The target is a PLD phosphodiesterase domain-containing protein from unclassified Bacteroidota.

Target sequence: MIILYGEELVKELRKHSDNLTERLWIAVPFIGGLQSVRKIIGKNWIENPNVSIRLLTDTDEFNHFNSETIQLIHERGEIKHLSGLHAKIFITDNDCLITSANLTNTAFSKRHEIGIYLDNKASNDTIEVFEEWWKKAEKVSLENLNQLIKKKTTSTEEQSGNHLKTIWVLPSDP

Starting minibinder: SIKAKIDALLTELEETMKKIKELKKNGENSTYLEEYFDILIDNYEELADKFVKLVKEYHGEEEGEIAEEEVKDVLEEAEQ

Computed backbone of the complex, before any changes:
Amino acid sequence: MIILYGEELVKELRKHSDNLTERLWIAVPFIGGLQSVRKIIGKNWIENPNVSIRLLTDTDEFNHFNSETIQLIHERGEIKHLSGLHAKIFITDNDCLITSANLTNTAFSKRHEIGIYLDNKASNDTIEVFEEWWKKAEKVSLENLNQLIKKKTTSTEEQSGNHLKTIWVLPSDP
Amino acid sequence: SIKAKIDALLTELEETMKKIKELKKNGENSTYLEEYFDILIDNYEELADKFVKLVKEYHGEEEGEIAEEEVKDVLEEAEQ
């Protein structure tokens, strides 16, 4: 049994997620933008319609969801809310990663995170826990998730001496 | 706009960092807020990359490099 950390953590996850055939079931309290998600788990789950997609997360108290990521996951699978979820589990087909890292590029690339990839009985037990949680979790509509996404920007003003000064005005975005 | 979204993210990054420091100063648990902060960093990097590209396209390489360096400074400070 080998402990995964540093570059080996994301490399091993990508090895599995690039070759999915059955399922990608993820339990995380925090999930980043689509570019971050694609860096961590690739694009096979997007391109292969046979892969069952599930996201188990906690939608209480934190309005952090990225609309592109959430929309894509909702289109390809299902999102459920479980209050108090703090586990970080990536089920890739019949194997699973248990880790300290949330589904964010910052966690996988900039933080000291650790994990272990499980197979056989240990993977099956983990999948059973995920399914038990999934049964208790509440379905969350895309509309409700989009309402939880952080409020839009405010007027631009300089706030402190420690952050970026924006000196240019760009054309309006479509 | 992308600039307005970046400015909103910068404000929230600062507010979140302040809250984290206050919790740590008081000996309170800051783990959830630190994990939330990583989302803010991810979002900022994505928008900032787009913003720098637009500045280079509309205002030239020199102005884009100034914006790029400011983005770098924000990220370095946030990672402390």
């Amino acid at each position: 049994m080998i402990i995964l950390y540093g570059e080996e953590l994301v490399k091993e996850l990508r090895k599995h997620s690039d070759n999915l055939t059955e399922r990608l079931w993820i339990a995380v309290p925090f999930i980043g933008g689509l570019q971050s998600v694609r860096k961590i788990i690739g694009k096979n789950w997007i391109e292969n319609p046979n892969v069952s997609i599930r996201l188990l997360t906690d939608t209480d108290e934190f309005n952090h969801f990225n609309s592109e990521t959430i929309q894509l996951i909702h289109e390809r699978g299902e999102i459920k809310h479980l209050s108090g979820l703090h586990a970080k589990i990536f089920i890739t087909d019949n194997d699973c990663l248990i880790t300290s890292a949330n589904l964010t590029n910052t966690a996988f690339s900039k933080r000291h995170e650790i994990g272990i990839y499980l197979d056989n009985k240990a993977s099956n037990d983990t999948i059973e826990v995920f399914e038990e949680w999934w049964k208790k979790a509440e379905k969350v509509s895309l509309e409700n998730l989009n309402q939880l996404i952080k409020k839009k920007t405010t007027s631009t003003e300089e706030q402190s001496g420690n952050h970026l000064k924006t000196i240019w005005v760009l054309p309006s975005d479509p | 706009s992308i600039k307005a979204k970046i400015d909103a993210l910068l404000t929230e990054l600062e507010e979140t960092m302040k809250k984290i420091k206050e919790l740590k100063k008081n000996g309170e648990n800051s783990t959830y807020l630190e994990e939330y902060f990583d989302i803010l960093i991810d979002n900022y990097e994505e928008l900032a990359d787009k913003f720098v590209k637009l500045v280079k396209e509309y205002h030239g390489e020199e102005e884009g490099e100034i914006a790029e360096e400011e983005v770098k400074d924000v990220l370095e400070e946030a990672e402390q």

All structures here were predicted, and every effect on binding was judged from those models rather than measured.

## Mutant 1: position 46

The substitution p.Glu46Ala removed a helix 2 side chain that lay against target Gly33 and Gln35. The mutant was predicted to bind worse than the start, which remained the running best. Ala46 had no stable contact, and binder Tyr36 lost target Phe62. New contacts with target Leu164 and Trp168 apparently did not make up for the loss of glutamate's reach.

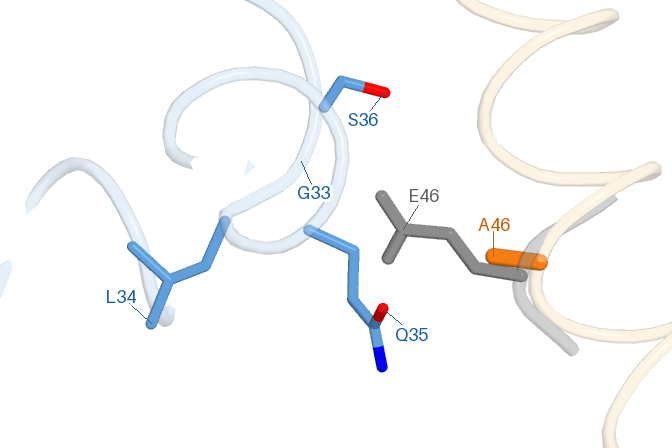
Binder p.Glu46Ala beside target Gly33, Gln35 and Ser36, with the old side chain in gray, the new one in orange and target residues in blue. In every panel, a dashed line is a polar contact in that particular model; some don't hold up in repeat predictions, and the text doesn't count them.

## Mutant 2: position 38

Binder Asp38, replaced in p.Asp38Phe, rested on target Thr106 and formed a salt bridge with Arg111. Predicted affinity fell sharply, and the change was dropped. The binder could no longer be placed reliably, plausibly because a bulky, uncharged ring cannot pair with arginine.

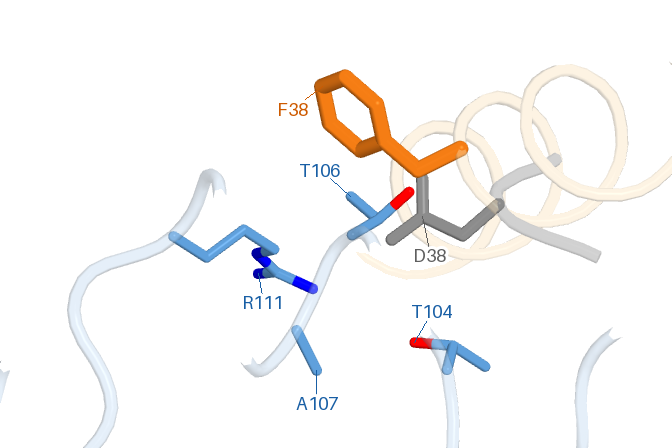
Binder p.Asp38Phe near target Thr106 and Arg111.

## Mutant 3: positions 31, 32, 39 and 70

This mutant carried p.Thr31Gln/p.Tyr32His/p.Ile39Tyr/p.Glu70Gln. Binder Thr31 had grazed target His86, Tyr32 had packed against Phe30, Phe62 and His86, Ile39 had touched Phe30, and Glu70 had hydrogen-bonded to the Lys165 backbone.

Predicted binding was essentially unchanged, so the start was retained. Binder Gln31 made no lasting contact, and His32 traded target His86 for a hydrogen bond to Glu61. Binder Tyr39 added target Ile31, Asn66 and a bond to the Phe65 backbone, while Gln70 lay on Trp168. Gains and losses may have cancelled.

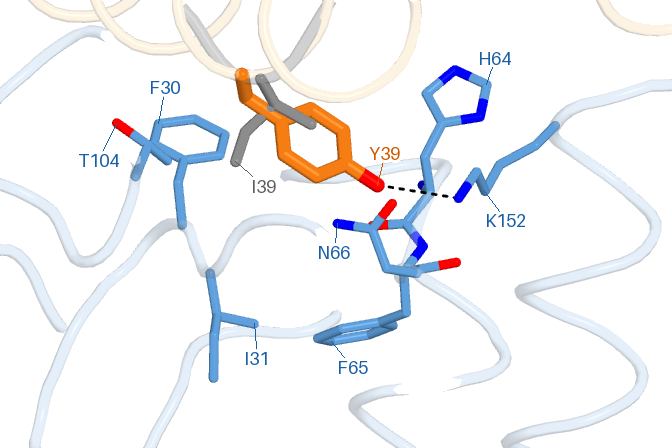
Binder p.Ile39Tyr among target Phe30, Ile31, Phe65 and Asn66.

## Mutant 4: position 32

On its own, p.Tyr32Phe removed the hydroxyl from the ring that touched target Phe30, Phe62 and His86. The predicted effect was positive, and this became the running best. Binder Phe32 kept target Phe30 and His86, and Ile6 gained Leu164. The hydroxyl had shown no hydrogen bond to the target, so a plain hydrophobic ring may suit this aromatic patch better.

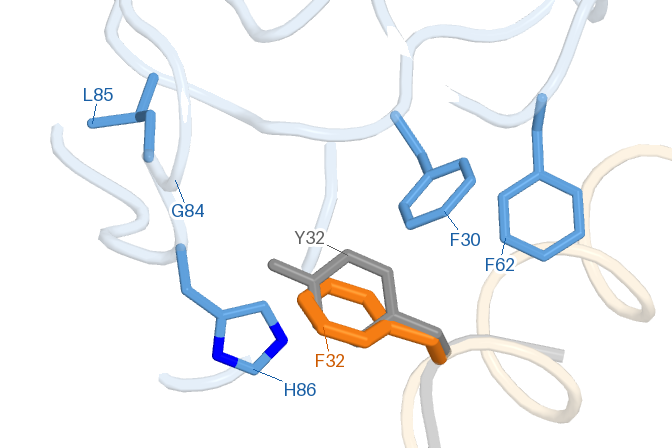
Binder p.Tyr32Phe with target Phe30, Phe62 and His86.

## Mutant 5: position 46

In the running best, binder Glu46 leaned on target Gln35, and p.Glu46Asn made it a shorter, neutral amide. This mutant ranked far lower and was discarded. Its model gave no dependable binding position. Lost length or charge could be responsible, although the one contact with Gln35 hardly explained so large an effect.

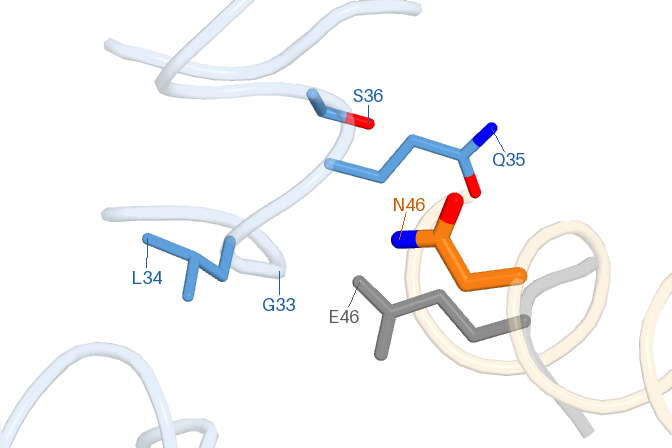
Binder p.Glu46Asn next to target Gly33 and Gln35.

## Mutant 6: position 39

The substitution p.Ile39Phe enlarged a side chain that by now sat among target Phe30, Ile31, His64 and Thr104. Predicted binding was weaker, and Ile39 stayed. The ring exchanged target Thr104 for Phe65, and binder Asn43 and Glu46 gained contacts. However, binder Leu33 lost target Phe62, and Glu35 lost its packing on His86. The extra bulk may have nudged helix 2 out of its seat.

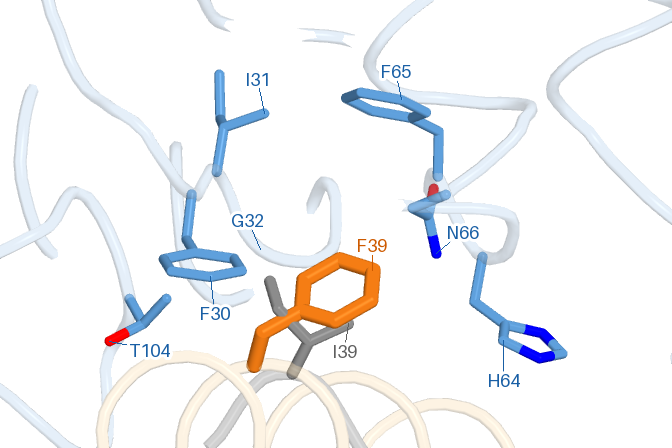
Binder p.Ile39Phe among target Phe30, Ile31, His64, Phe65 and Thr104.

## Mutant 7: position 3

In helix 1, p.Lys3Gln replaced a lysine lying against target Leu164. Predicted affinity rose, making this the running best, with Phe32 retained. Binder Gln3 hydrogen-bonded to the backbone of target Trp168. Binder Asp7 took over from Thr11 in bonding to target His163, and Val74 replaced Ile6 against Leu164. Removing a positive charge beside this largely hydrophobic stretch may have mattered as much as any new bond.

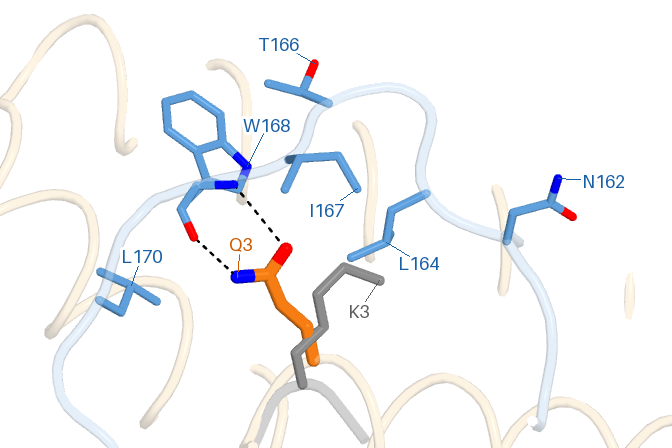
Binder p.Lys3Gln along target Leu164, Thr166 and Trp168.

## Mutant 8: position 10

Binder Leu10 packed against target His163 before p.Leu10Tyr made it aromatic. The predicted effect was negative, so leucine was kept. Tyr10 still touched His163, as binder Ile6 and Tyr44 now did. However, the hydrogen bonds from binder Glu14 to His163 and from Gln3 to the target Trp168 backbone disappeared. In this design, the ring seemed to disturb more than it added.

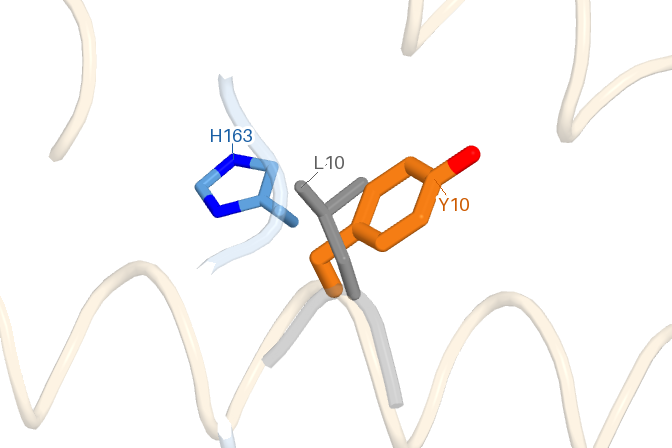
Binder p.Leu10Tyr against target His163.

## Mutant 9: position 46

With p.Glu46Asp, the residue touching target Gln35 kept its charge but lost one methylene. The mutant was predicted to bind much worse and was set aside. Binder Asp46 contacted target Gly33 and Gln35, while Ile39 lost Thr104, changes too modest to explain the drop. Since alanine, asparagine and aspartate were all shorter and all ranked lower, glutamate's length probably mattered, and charge alone was not enough.

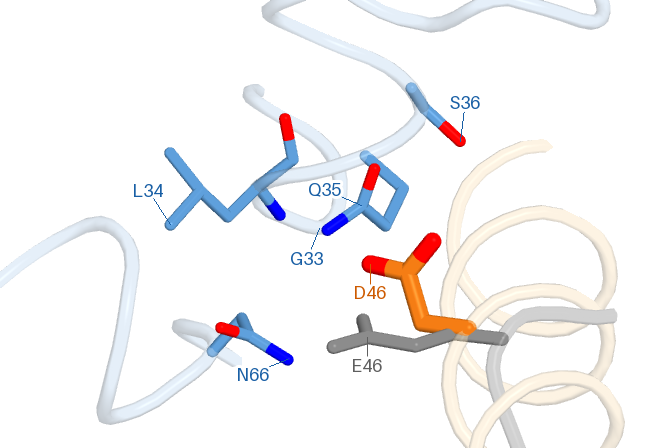
Binder p.Glu46Asp beside target Gly33 and Gln35.

## Mutant 10: position 3

The substitution p.Gln3Leu removed the amide that bonded to the backbone of target Trp168. Predicted affinity held about level, and Gln3 stayed. Binder Leu3 only brushed target Leu164 and Trp168, while Asp7 gained a bond to the Asn162 backbone and Glu70 packed against Thr166. The amide's bond thus looked dispensable, suggesting that the earlier gain came from losing lysine.

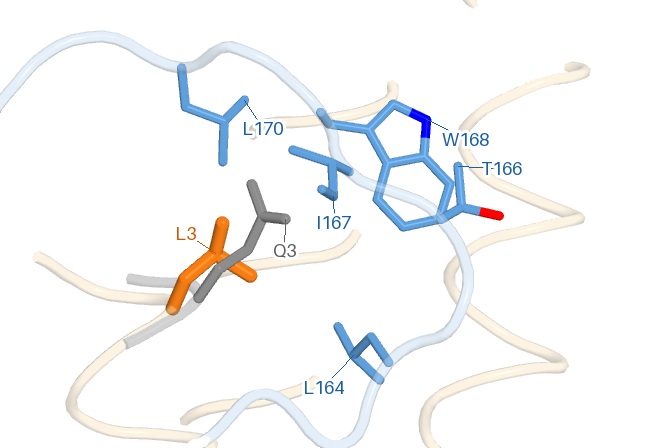
Binder p.Gln3Leu near target Leu164 and Trp168.

## Mutant 11: positions 4, 39, 43 and 74

Next came p.Ala4Arg/p.Ile39Val/p.Asn43Asp/p.Val74Ser. Binder Ala4 had skimmed target Ser160, and Ile39 had touched Phe30, Ile31, His64 and Thr104. Binder Asn43 had lacked a consistent partner, and Val74 had rested on target Leu164.

The mutant ranked higher, and all four substitutions entered the running best. Binder Asp43 hydrogen-bonded to target His64, Val39 kept only Phe30, and Arg4 and Ser74 made only glancing contact. Binder Gln3 added target Leu164 and a bond to the Thr166 backbone, and Asp42 packed against Ser36. A smaller residue at 39 may have let the carboxylate approach His64, but no substitution was tested alone.

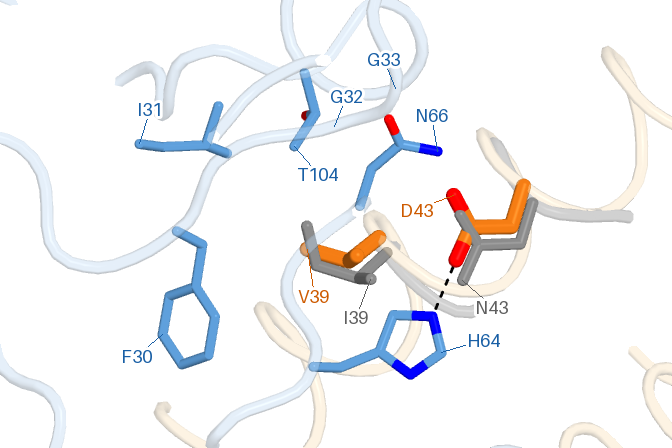
Binder p.Ile39Val/p.Asn43Asp with target Phe30, Ile31, His64 and Thr104.

## Mutant 12: positions 38, 41, 66 and 70

The combination p.Asp38Tyr/p.Ile41His/p.Ile66Leu/p.Glu70Trp spanned helices 2 and 3. Binder Asp38 had engaged target Thr106 and Arg111, Ile41 had touched Thr106, Ile66 had lain on Trp168, and Glu70 had hydrogen-bonded to Lys165 and Thr166.

Predicted binding was far weaker, and none was kept. Binder Tyr38 stayed against Thr106 and Arg111 without the salt bridge, although Glu34 picked one up. Binder His41 reached target Lys110, which lost its bridge to Glu45. Binder Leu66 scarcely met Trp168, and Trp70 moved to target His163 and Leu164. The result echoed p.Asp38Phe, but could not be assigned to position 38 alone.

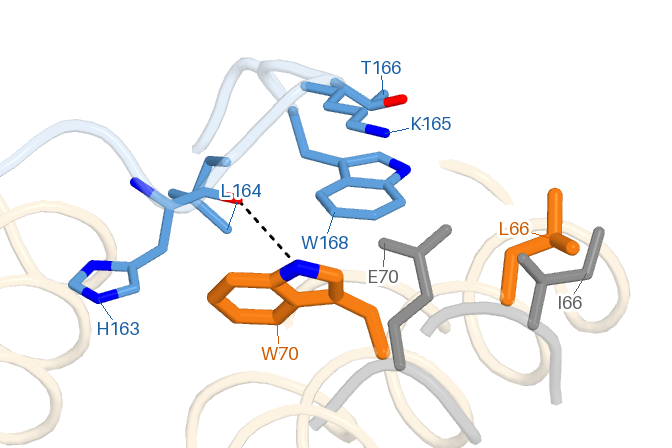
Binder p.Glu70Trp/p.Ile66Leu along target His163 to Thr166 and Trp168.

## Mutant 13: positions 9, 59, 63 and 67

In p.Leu9Met/p.His59Gln/p.Glu63Leu/p.Ala67Gly, binder Leu9 had been only lightly in touch with target Thr156. Binder His59 and Ala67 had packed against target Trp168, Glu63 had hydrogen-bonded to it, and His59 had also bonded to the Val169 backbone.

The predicted effect was strongly negative, and the running best stood. None of the new residues held a contact, the binder shifted, and its Gln3 lost target Leu164, Thr166 and Trp168. Dismantling the cradle around Trp168 was the likeliest cause, though the individual contributions were unresolved.

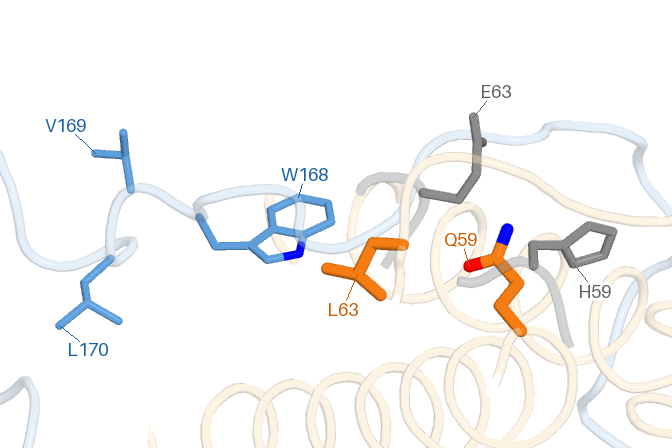
Binder p.His59Gln/p.Glu63Leu around target Trp168 and Val169.

## Mutant 14: position 8

The substitution p.Ala8Gly deleted a methyl group that touched target Thr156 and Glu157. The mutant ranked about the same, so Ala8 remained. Gly8 made only faint contacts, but binder Leu9 settled on Thr156 and the Arg4 backbone bonded to target Ser160. Neighbours appeared able to compensate here.

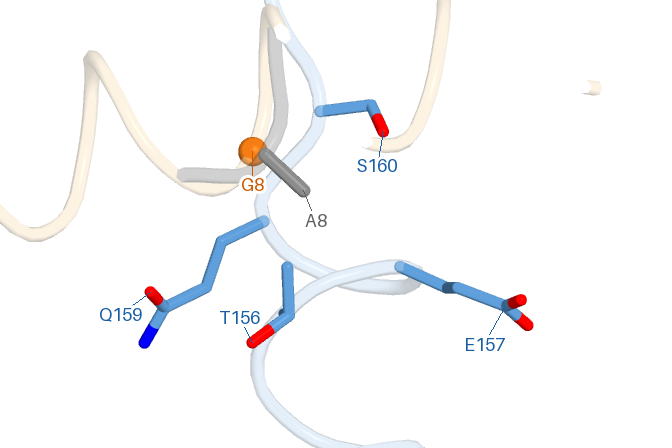
Binder p.Ala8Gly near target Thr156, Glu157 and Ser160.

## Mutant 15: position 10

The substitution p.Leu10Tyr was repeated on the newer running best, where Leu10 still lay against target His163. Predicted binding barely changed, and leucine was retained. Binder Tyr10 touched His163 and Glu14 again lost its bond there, but this time Gln3 kept its bond to target Trp168. That difference may explain the milder outcome.

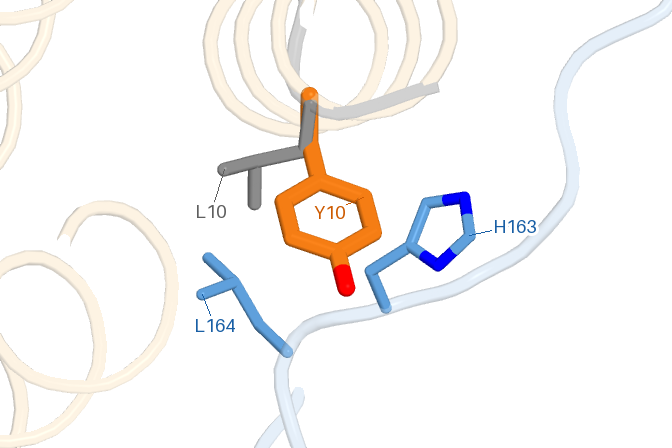
Binder p.Leu10Tyr beside target His163 and Leu164.

## The final design

Mutant 11 was the best overall, carrying p.Lys3Gln/p.Ala4Arg/p.Tyr32Phe/p.Ile39Val/p.Asn43Asp/p.Val74Ser. It ranked far higher than the start, with a confidently predicted interface.

Final sequence: SIQRKIDALLTELEETMKKIKELKKNGENSTFLEEYFDVLIDDYEELADKFVKLVKEYHGEEEGEIAEEEVKDSLEEAEQ

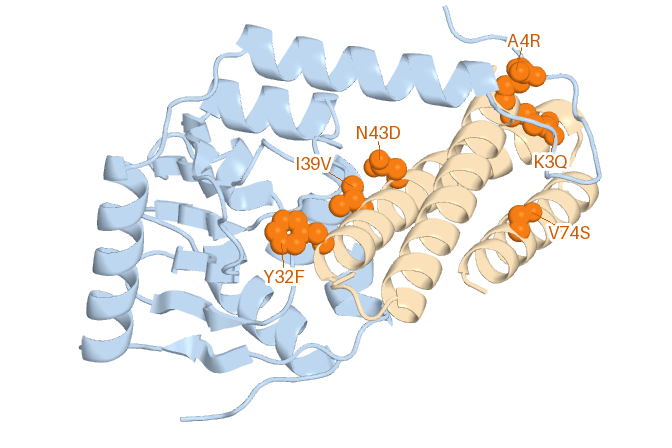
The final complex, with the target in pale blue, the binder in pale orange and side chains that differ from the start as orange spheres.

## What the predictions favor

The predictions favored a helix 2 rich in acidic side chains. Binder Asp38 paired with target Arg111, and both designs with an aromatic ring there ranked far lower. Position 46 needed glutamate beside target Gln35, despite the nearby like charge of target Glu68. Binder Asp43 bonded to target His64, though its benefit was never isolated. Other polar anchors went untested: binder Glu35 with target His86, Lys88 and Asn102, Asp42 with Ser36, Asn105 and Thr106, and Glu45 and Glu79 with Lys110.

Around target Phe30, the models preferred phenylalanine at binder position 32 and a compact aliphatic residue at 39.

Target Trp168 and Leu170 formed a second anchor, met by hydrophobic binder residues Phe51, Leu54, Val55, Tyr58, Ile66 and Ala67, with hydrogen bonds to this loop from His59, Glu63 and Glu70. Uncharged glutamine or leucine suited binder position 3, while glycine at 8 and tyrosine at 10 offered no gain.

The changes to avoid, on these predictions, were shortening binder Glu46, replacing Asp38 with a ring, introducing phenylalanine at 39 and stripping away the side chains around target Trp168.